A mostly β-stranded surface gives a helical binder an awkward chemical problem: it must cover exposed valines, methionine and phenylalanines without stranding the threonines, asparagines and charged groups among them. Such was this site on a calcium-mediated lectin domain-containing protein from Burkholderia dolosa.

Target sequence: MSTAAAGNSDTQETIQLETGKKYGVTVLVNSTSLQTVNLYLDGGATPAHTFTGQATGPETSNMGTYVFTAGSTGKASITVTSGTQASALTLRDVVDDSVDFSMVVIGAGAPNSSPQLFNDVIIAVNGPL

Starting design, a 63-residue minibinder: MTIEKIIEELLLQKLKYFKSEKQLDVALEALLDFMKFAFGVPEETYDKIKKKFQKKFYKKFKQ

Predicted starting complex, target first:
Amino acid sequence: MSTAAAGNSDTQETIQLETGKKYGVTVLVNSTSLQTVNLYLDGGATPAHTFTGQATGPETSNMGTYVFTAGSTGKASITVTSGTQASALTLRDVVDDSVDFSMVVIGAGAPNSSPQLFNDVIIAVNGPL
Amino acid sequence: MTIEKIIEELLLQKLKYFKSEKQLDVALEALLDFMKFAFGVPEETYDKIKKKFQKKFYKKFKQ
Repeated sequence: MSTAAAGNSDTQETIQLETGKKYGVTVLVNSTSLQTVNLYLDGGATPAHTFTGQATGPETSNMGTYVFTAGSTGKASITVTSGTQASALTLRDVVDDSVDFSMVVIGAGAPNSSPQLFNDVIIAVNGPL
Repeated sequence: MTIEKIIEELLLQKLKYFKSEKQLDVALEALLDFMKFAFGVPEETYDKIKKKFQKKFYKKFKQ
């Protein structure tokens, strides 16, 4: 059973996954600035995976899906940068045990914007797969 | 860029990992809730978008 923790909205989102279960992370980029999305497992210093991309005009750029196995702690962390600037993140999640499903959606946006939006990068993690 | 296109792109990438129509339903609700928060989408458009994607993708799970 996967569970996501709310409240890590500054520059890193950390979610709790079921150790040893497979998850898929999908990334869409909706900004013409270069976006870098890093996935870290178990609090590691080196990303388990990195997506990079930028939108060309009005269309999003689809970075695809990376399938990964949750590590020994079950923790997965996401950071996003726009160019060299760390993006502000927000998280919404759903867990429905009756259908063995969870999905975490993370949005990234320019920090301290008015209004604050989280639509530069949309990240969705679902599982167990 | 429209909310519908973003949801569609995410669903197309993730559909093969959904095991049932109910998992699709939960995923749609999560995506629409997020888009309400992230883009300020009016709630009255949610039902139309949800039904559109249910109609489009439910056939994947029949039989």

The binder lay on the site mainly through its first two helices. All structures and changes in binding described here came from computation, not experiment.

## Trial 1: K14A

K14A was predicted to weaken binding severely. The helix 1 lysine had rested against the target's M103, A124 and N126, hydrogen-bonding to T26, N126 and the backbone of G24 and A124. With alanine, no reliable placement emerged, suggesting that this long, amine-tipped side chain anchored the binder.

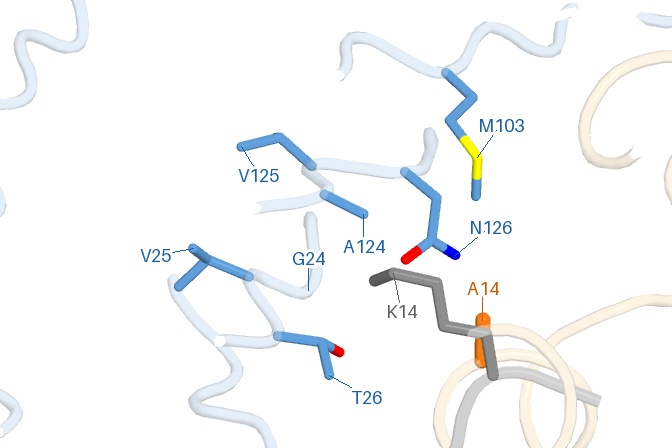
K14A beside target T26, M103, A124 and N126, with the old side chain gray, the new one orange and target residues blue. Throughout, dashed lines are the polar contacts of just the one model drawn; the description keeps to bonds found in a majority of the models.

## Trial 2: K19V, V26G, A38I

With K19V, V26G and A38I, predicted affinity fell steeply and the binding mode became uncertain. Binder V26 had covered target V94, D96 and F101, whereas K19 and A38 only grazed the surface. Glycine may have uncovered that patch, or isoleucine crowded the target's F118 loop.

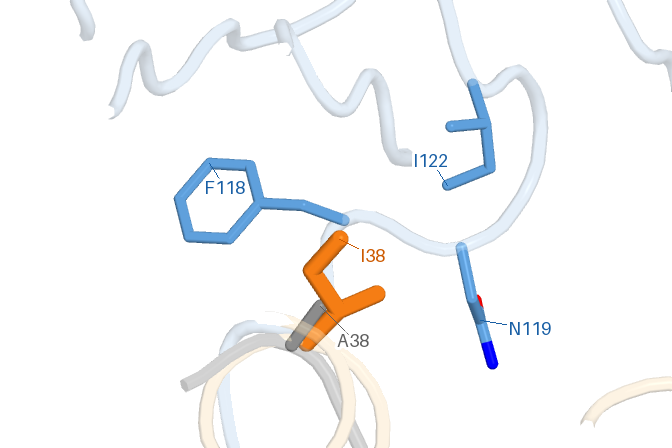
A38I near target F118, N119 and I122.

## Trial 3: Q13E, F18L, T45L

Q13E, F18L and T45L left the modelled interface about as good as before. Binder E13 kept the hydrogen bond to target T65 and added bonds to its backbone and to N62. L18 retained target F101 but lost M103, and position 45 stayed clear of the target. Gains and losses may have cancelled; the starting design remained the running best.

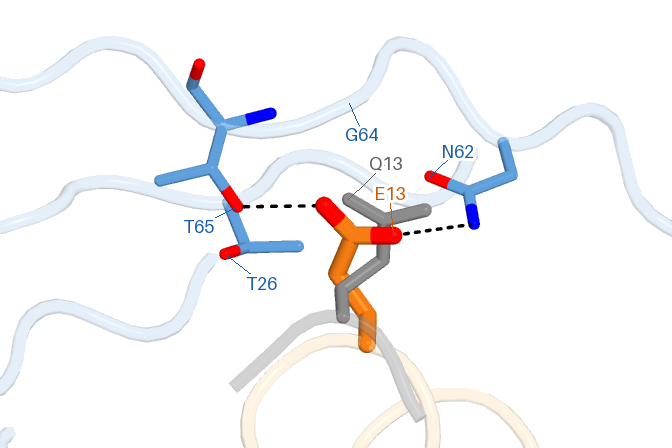
Q13E among target T26, N62, G64 and T65.

## Trial 4: K19L, F34K, F39Y

K19L, F34K and F39Y together were predicted to destabilize the complex greatly, leaving no dependable arrangement. In helix 2, F34 had lain against target R92, V105, I106, G107 and I122, and F39 against N119. A lysine on that largely nonpolar floor, beside an arginine, was the likeliest culprit, though it was not tested alone.

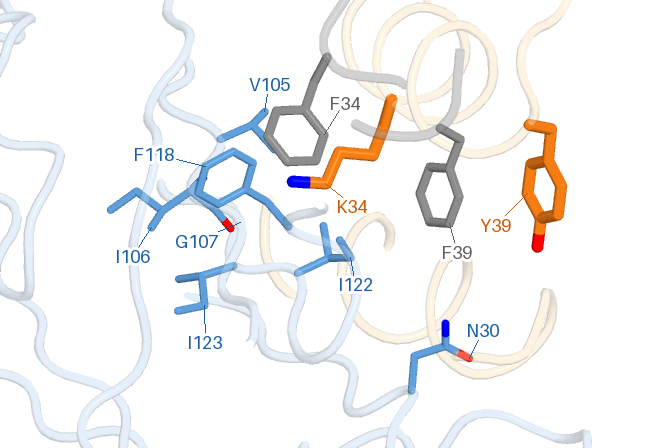
F34K and F39Y, laid onto the earlier design's pose, near target V105, G107, F118 and I122.

## Trial 5: Q13E, Y17W, A38G

The modelled interface improved with Q13E, Y17W and A38G, and this became the running best. Binder E13 hydrogen-bonded to both the side chain and backbone of target T65. W17 touched target T65 and L129, where tyrosine had touched V67 and L129. G38 formed a backbone-to-backbone hydrogen bond with target F118, perhaps because losing the methyl allowed a closer approach. The credit could not be divided.

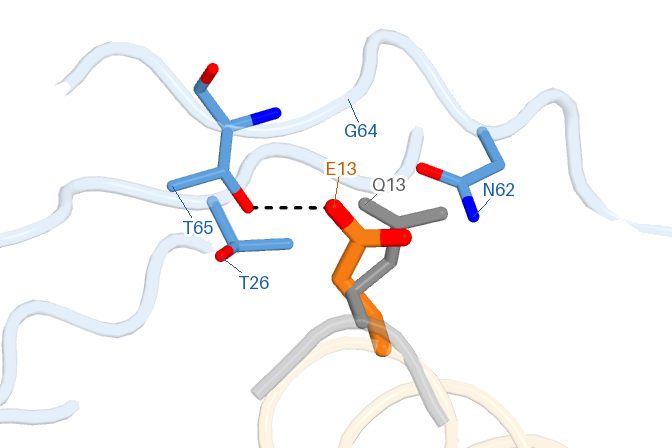
Q13E against target T26, G64 and T65, with N62 nearby.

## Trial 6: F18N

Predicted affinity dropped sharply with F18N. The phenylalanine, in the loop after helix 1, had packed against target F101, which asparagine scarcely reached. Binder A27 also lost F101, and E13 its bond to the T65 backbone. Since leucine had been tolerated in trial 3, nonpolar bulk probably mattered more than aromaticity.

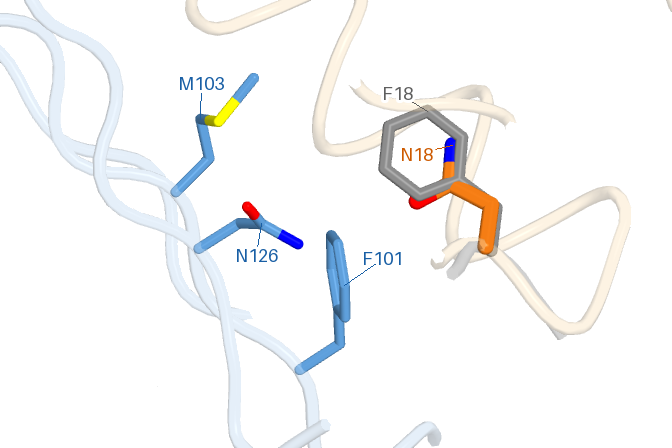
F18N near target F101, M103 and N126.

## Trial 7: E13L, W17Q

Under E13L and W17Q, the modelled interface deteriorated badly. The binder shifted: L13 met target M103 instead of T26, G64 and T65, Q17 found no lasting partner, and binder M1 left target E59 and T60. Removing both a hydrogen-bonding group and a broad ring apparently cost helix 1 its register.

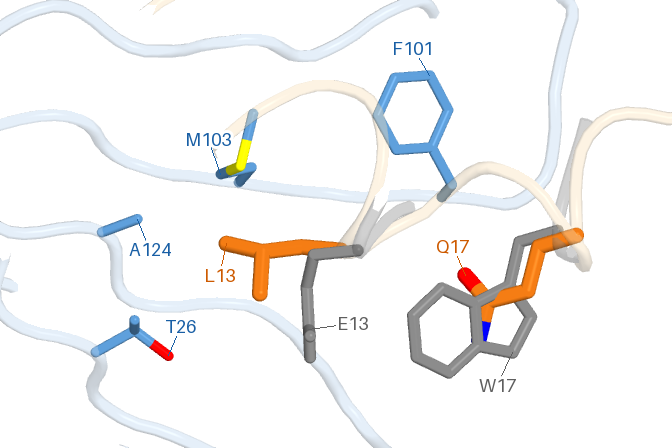
E13L and W17Q, with the old binder laid onto the new pose, near target T26, F101, M103 and A124.

## Trial 8: L10R, K14L

L10R with K14L was predicted to weaken binding drastically, and no convincing complex formed. Arginine put a charge where binder L10 had covered target T26 and L28. Leucine at 14 offered bulk but, like alanine, none of lysine's side-chain hydrogen bonds, which alone might have explained the loss.

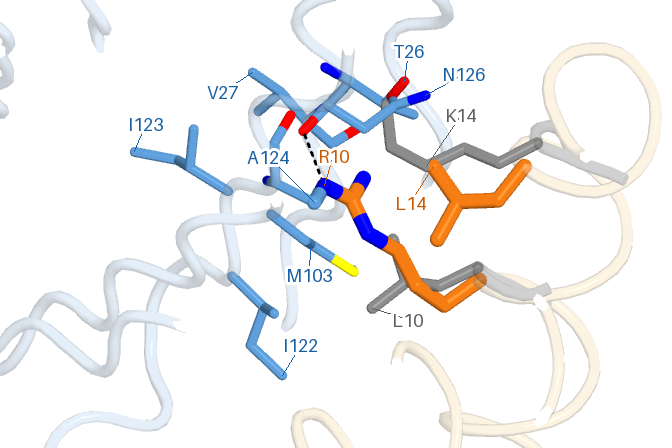
L10R and K14L near target T26, M103, I122, A124 and N126.

## Trial 9: F34W

F34W left predicted affinity essentially unchanged and was not kept. Tryptophan held target V105 and I122 but gave up R92, I106 and G107, while binder F39 lost I122. The site seemed to accept a larger ring without rewarding it.

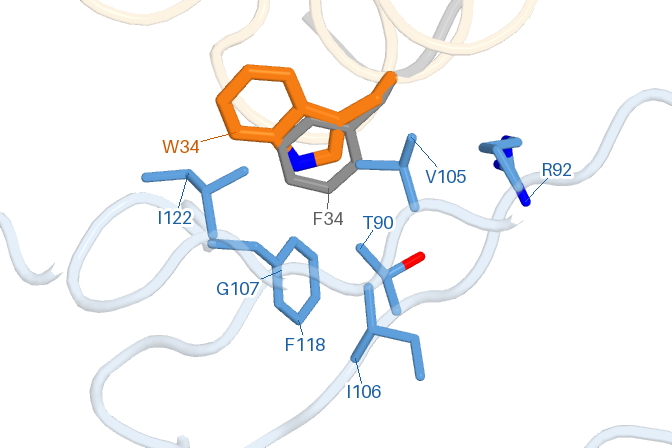
F34W among target R92, V105, I106, G107 and I122.

## Trial 10: Q23E, F37E

Q23E and F37E were predicted to stabilize the complex, and both were carried forward. Binder F37 had merely leaned on target R92; glutamate formed a salt bridge with it, hydrogen-bonded to T90 and packed against T90 and F118. E23 kept target F101 but lost V99, and binder K5 gained a salt bridge with target E59. Pairing with R92 plausibly drove the gain, though neither mutation was isolated.

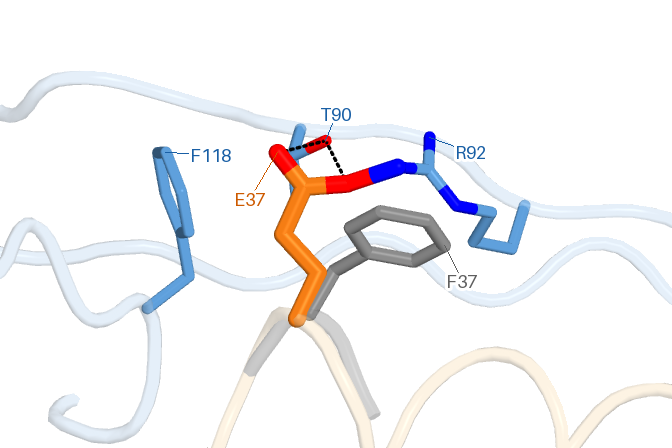
F37E beside target T90, R92 and F118.

## Trial 11: W17Y, G38A, F39L

Combining W17Y, G38A and F39L made predicted affinity fall a long way. Tyrosine kept tryptophan's target partners, T65, V67 and L129. Alanine, however, lost the backbone hydrogen bond to target F118, and L39 traded I122 for F118. Binder F34 also lost T90 and F118, suggesting that the end of helix 2 sat less well.

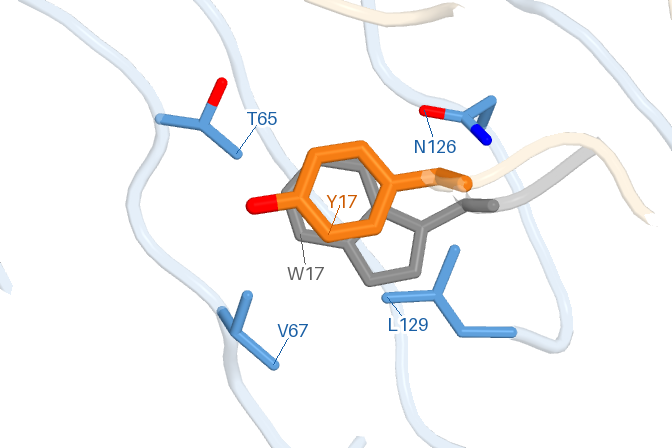
W17Y near target T65, V67, N126 and L129.

## Trial 12: W17Y

On its own, W17Y was predicted to weaken binding, though less than the triple mutation. Its target partners were again unchanged, so they did not explain the result. Farther away, the salt bridge from binder K5 to target E59 disappeared, as did E37's packing on T90 and F118. The larger indole may have steadied the whole binder.

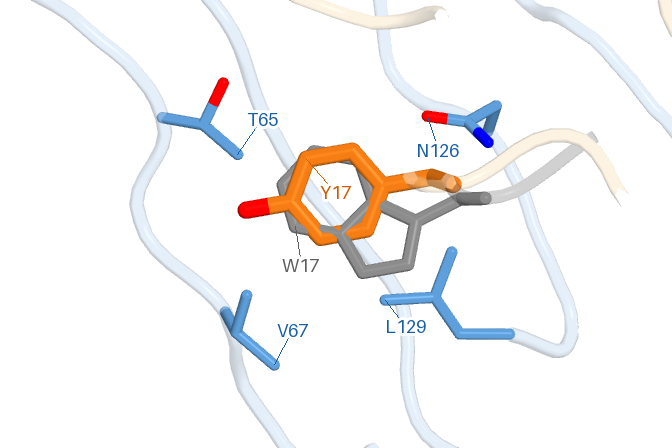
W17Y alone, beside target T65, V67, N126 and L129.

## Trial 13: K5E, W17Y

The modelled interface also deteriorated with K5E and W17Y. Reversing the binder's charge at 5 removed the salt bridge to target E59, and E37 let go of target T90. Yet W17Y alone had also lost that bridge and fared similarly, so K5E carried no clear extra cost.

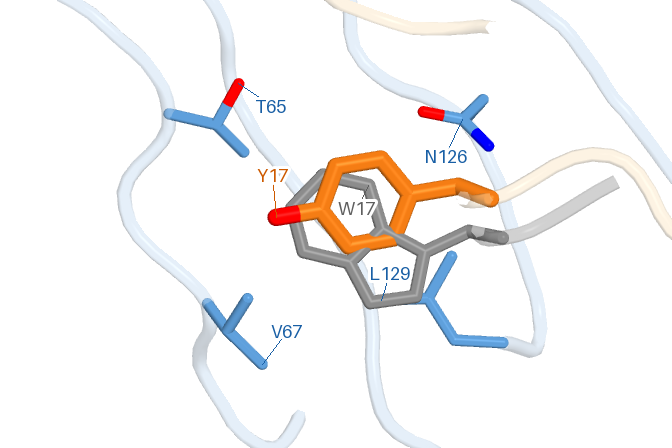
W17Y in the double mutant, with target T65, V67, N126 and L129.

## Trial 14: E29D

Predicted affinity rose with E29D, giving a new running best. Both acids touched target V94 from helix 2, and no other contact changed, so the contacts offered no explanation.

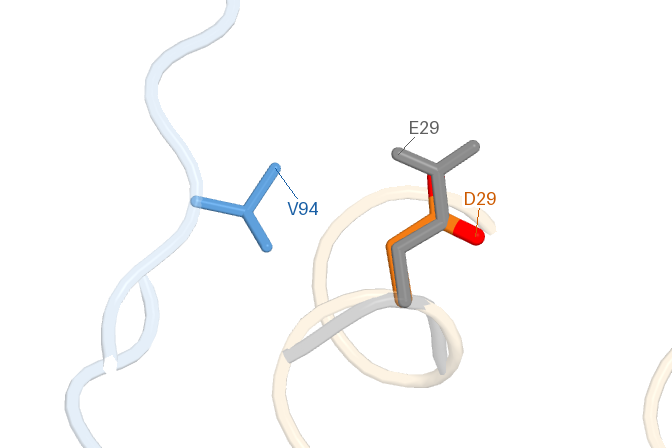
E29D next to target V94.

## Trial 15: L10I, D33S, F39L

L10I, D33S and F39L were predicted to destabilize the complex markedly. I10 kept target L28 but exchanged T26 for A124, and L39 again lost I122. S33, like the aspartate, only brushed target R92, while binder E37 lost T90 and F118. F39L was shared with trial 11, making it a suspect, but it was never isolated.

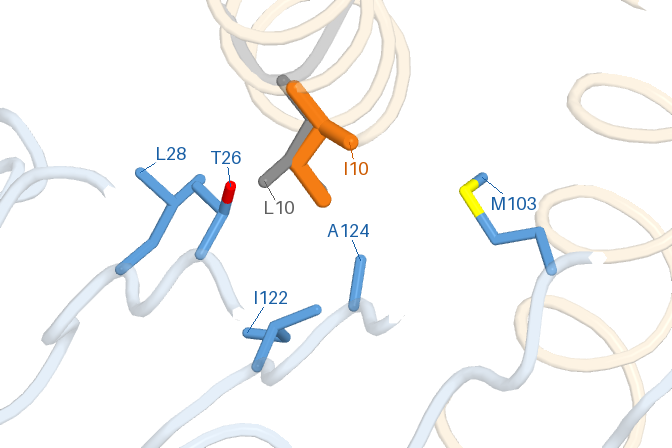
L10I among target T26, L28, M103, I122 and A124.

## Trial 16: E9S, E23R, D29N

With E9S, E23R and D29N, the modelled interface deteriorated substantially. S9 lost the hydrogen bond to target T60, and N29 hardly reached V94. R23 gained a hydrogen bond to the target's V99 backbone, but salt bridging between binder K22 and target D96 vanished, as did E37's bond to T90. The loss could not be assigned among these three replacements of acidic residues.

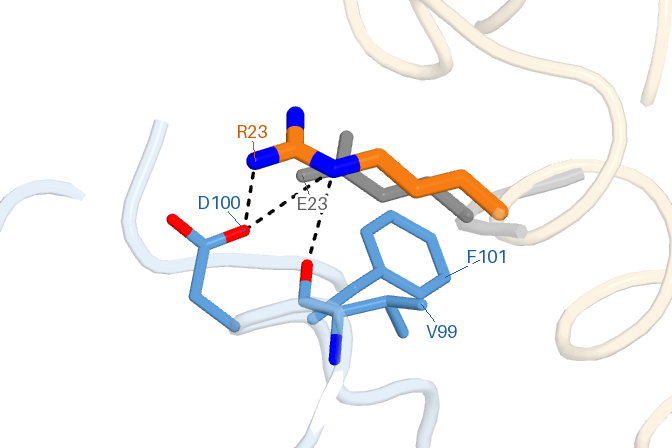
E23R near target V99, D100 and F101.

## What this target wants

The best design came from trial 14 and carried Q13E, Y17W, Q23E, E29D, F37E and A38G. It was predicted to bind far more strongly than the start, through a confidently modelled interface.

Final design: MTIEKIIEELLLEKLKWFKSEKELDVALDALLDFMKEGFGVPEETYDKIKKKFQKKFYKKFKQ

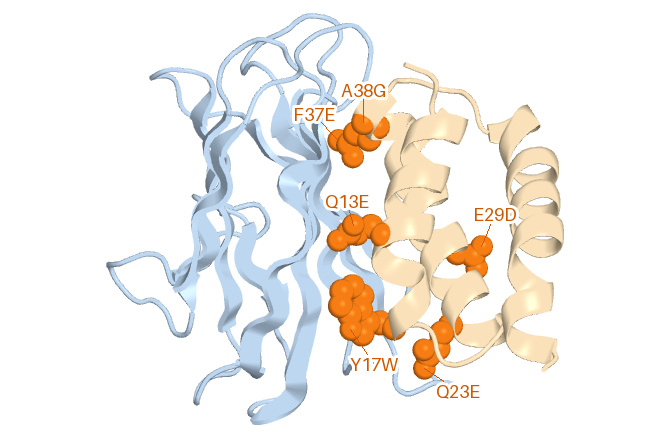
The final complex, with the target pale blue, the binder pale orange and side chains that differ from the start as orange spheres.

The predictions favored polar anchors set among nonpolar side chains. Single mutations supported lysine at binder position 14, reaching target T26, N126 and nearby backbone; tryptophan over tyrosine at 17; a hydrophobic residue at 18 against target F101; and aspartate over glutamate at 29. Either phenylalanine or tryptophan served at 34, over target V105 and I122.

Combined mutations pointed less firmly to glutamate at 13 for target T65, glutamate at 37 for R92 and T90, and glycine at 38 for the F118 backbone, and to keeping the binder's L10, V26 and F39. The models argued against removing the amine at 14 or putting a small polar residue at 18 and, more tentatively, against positive charge at 10 or 34, added bulk at 38, and stripping the acids from 9, 23 and 29 together.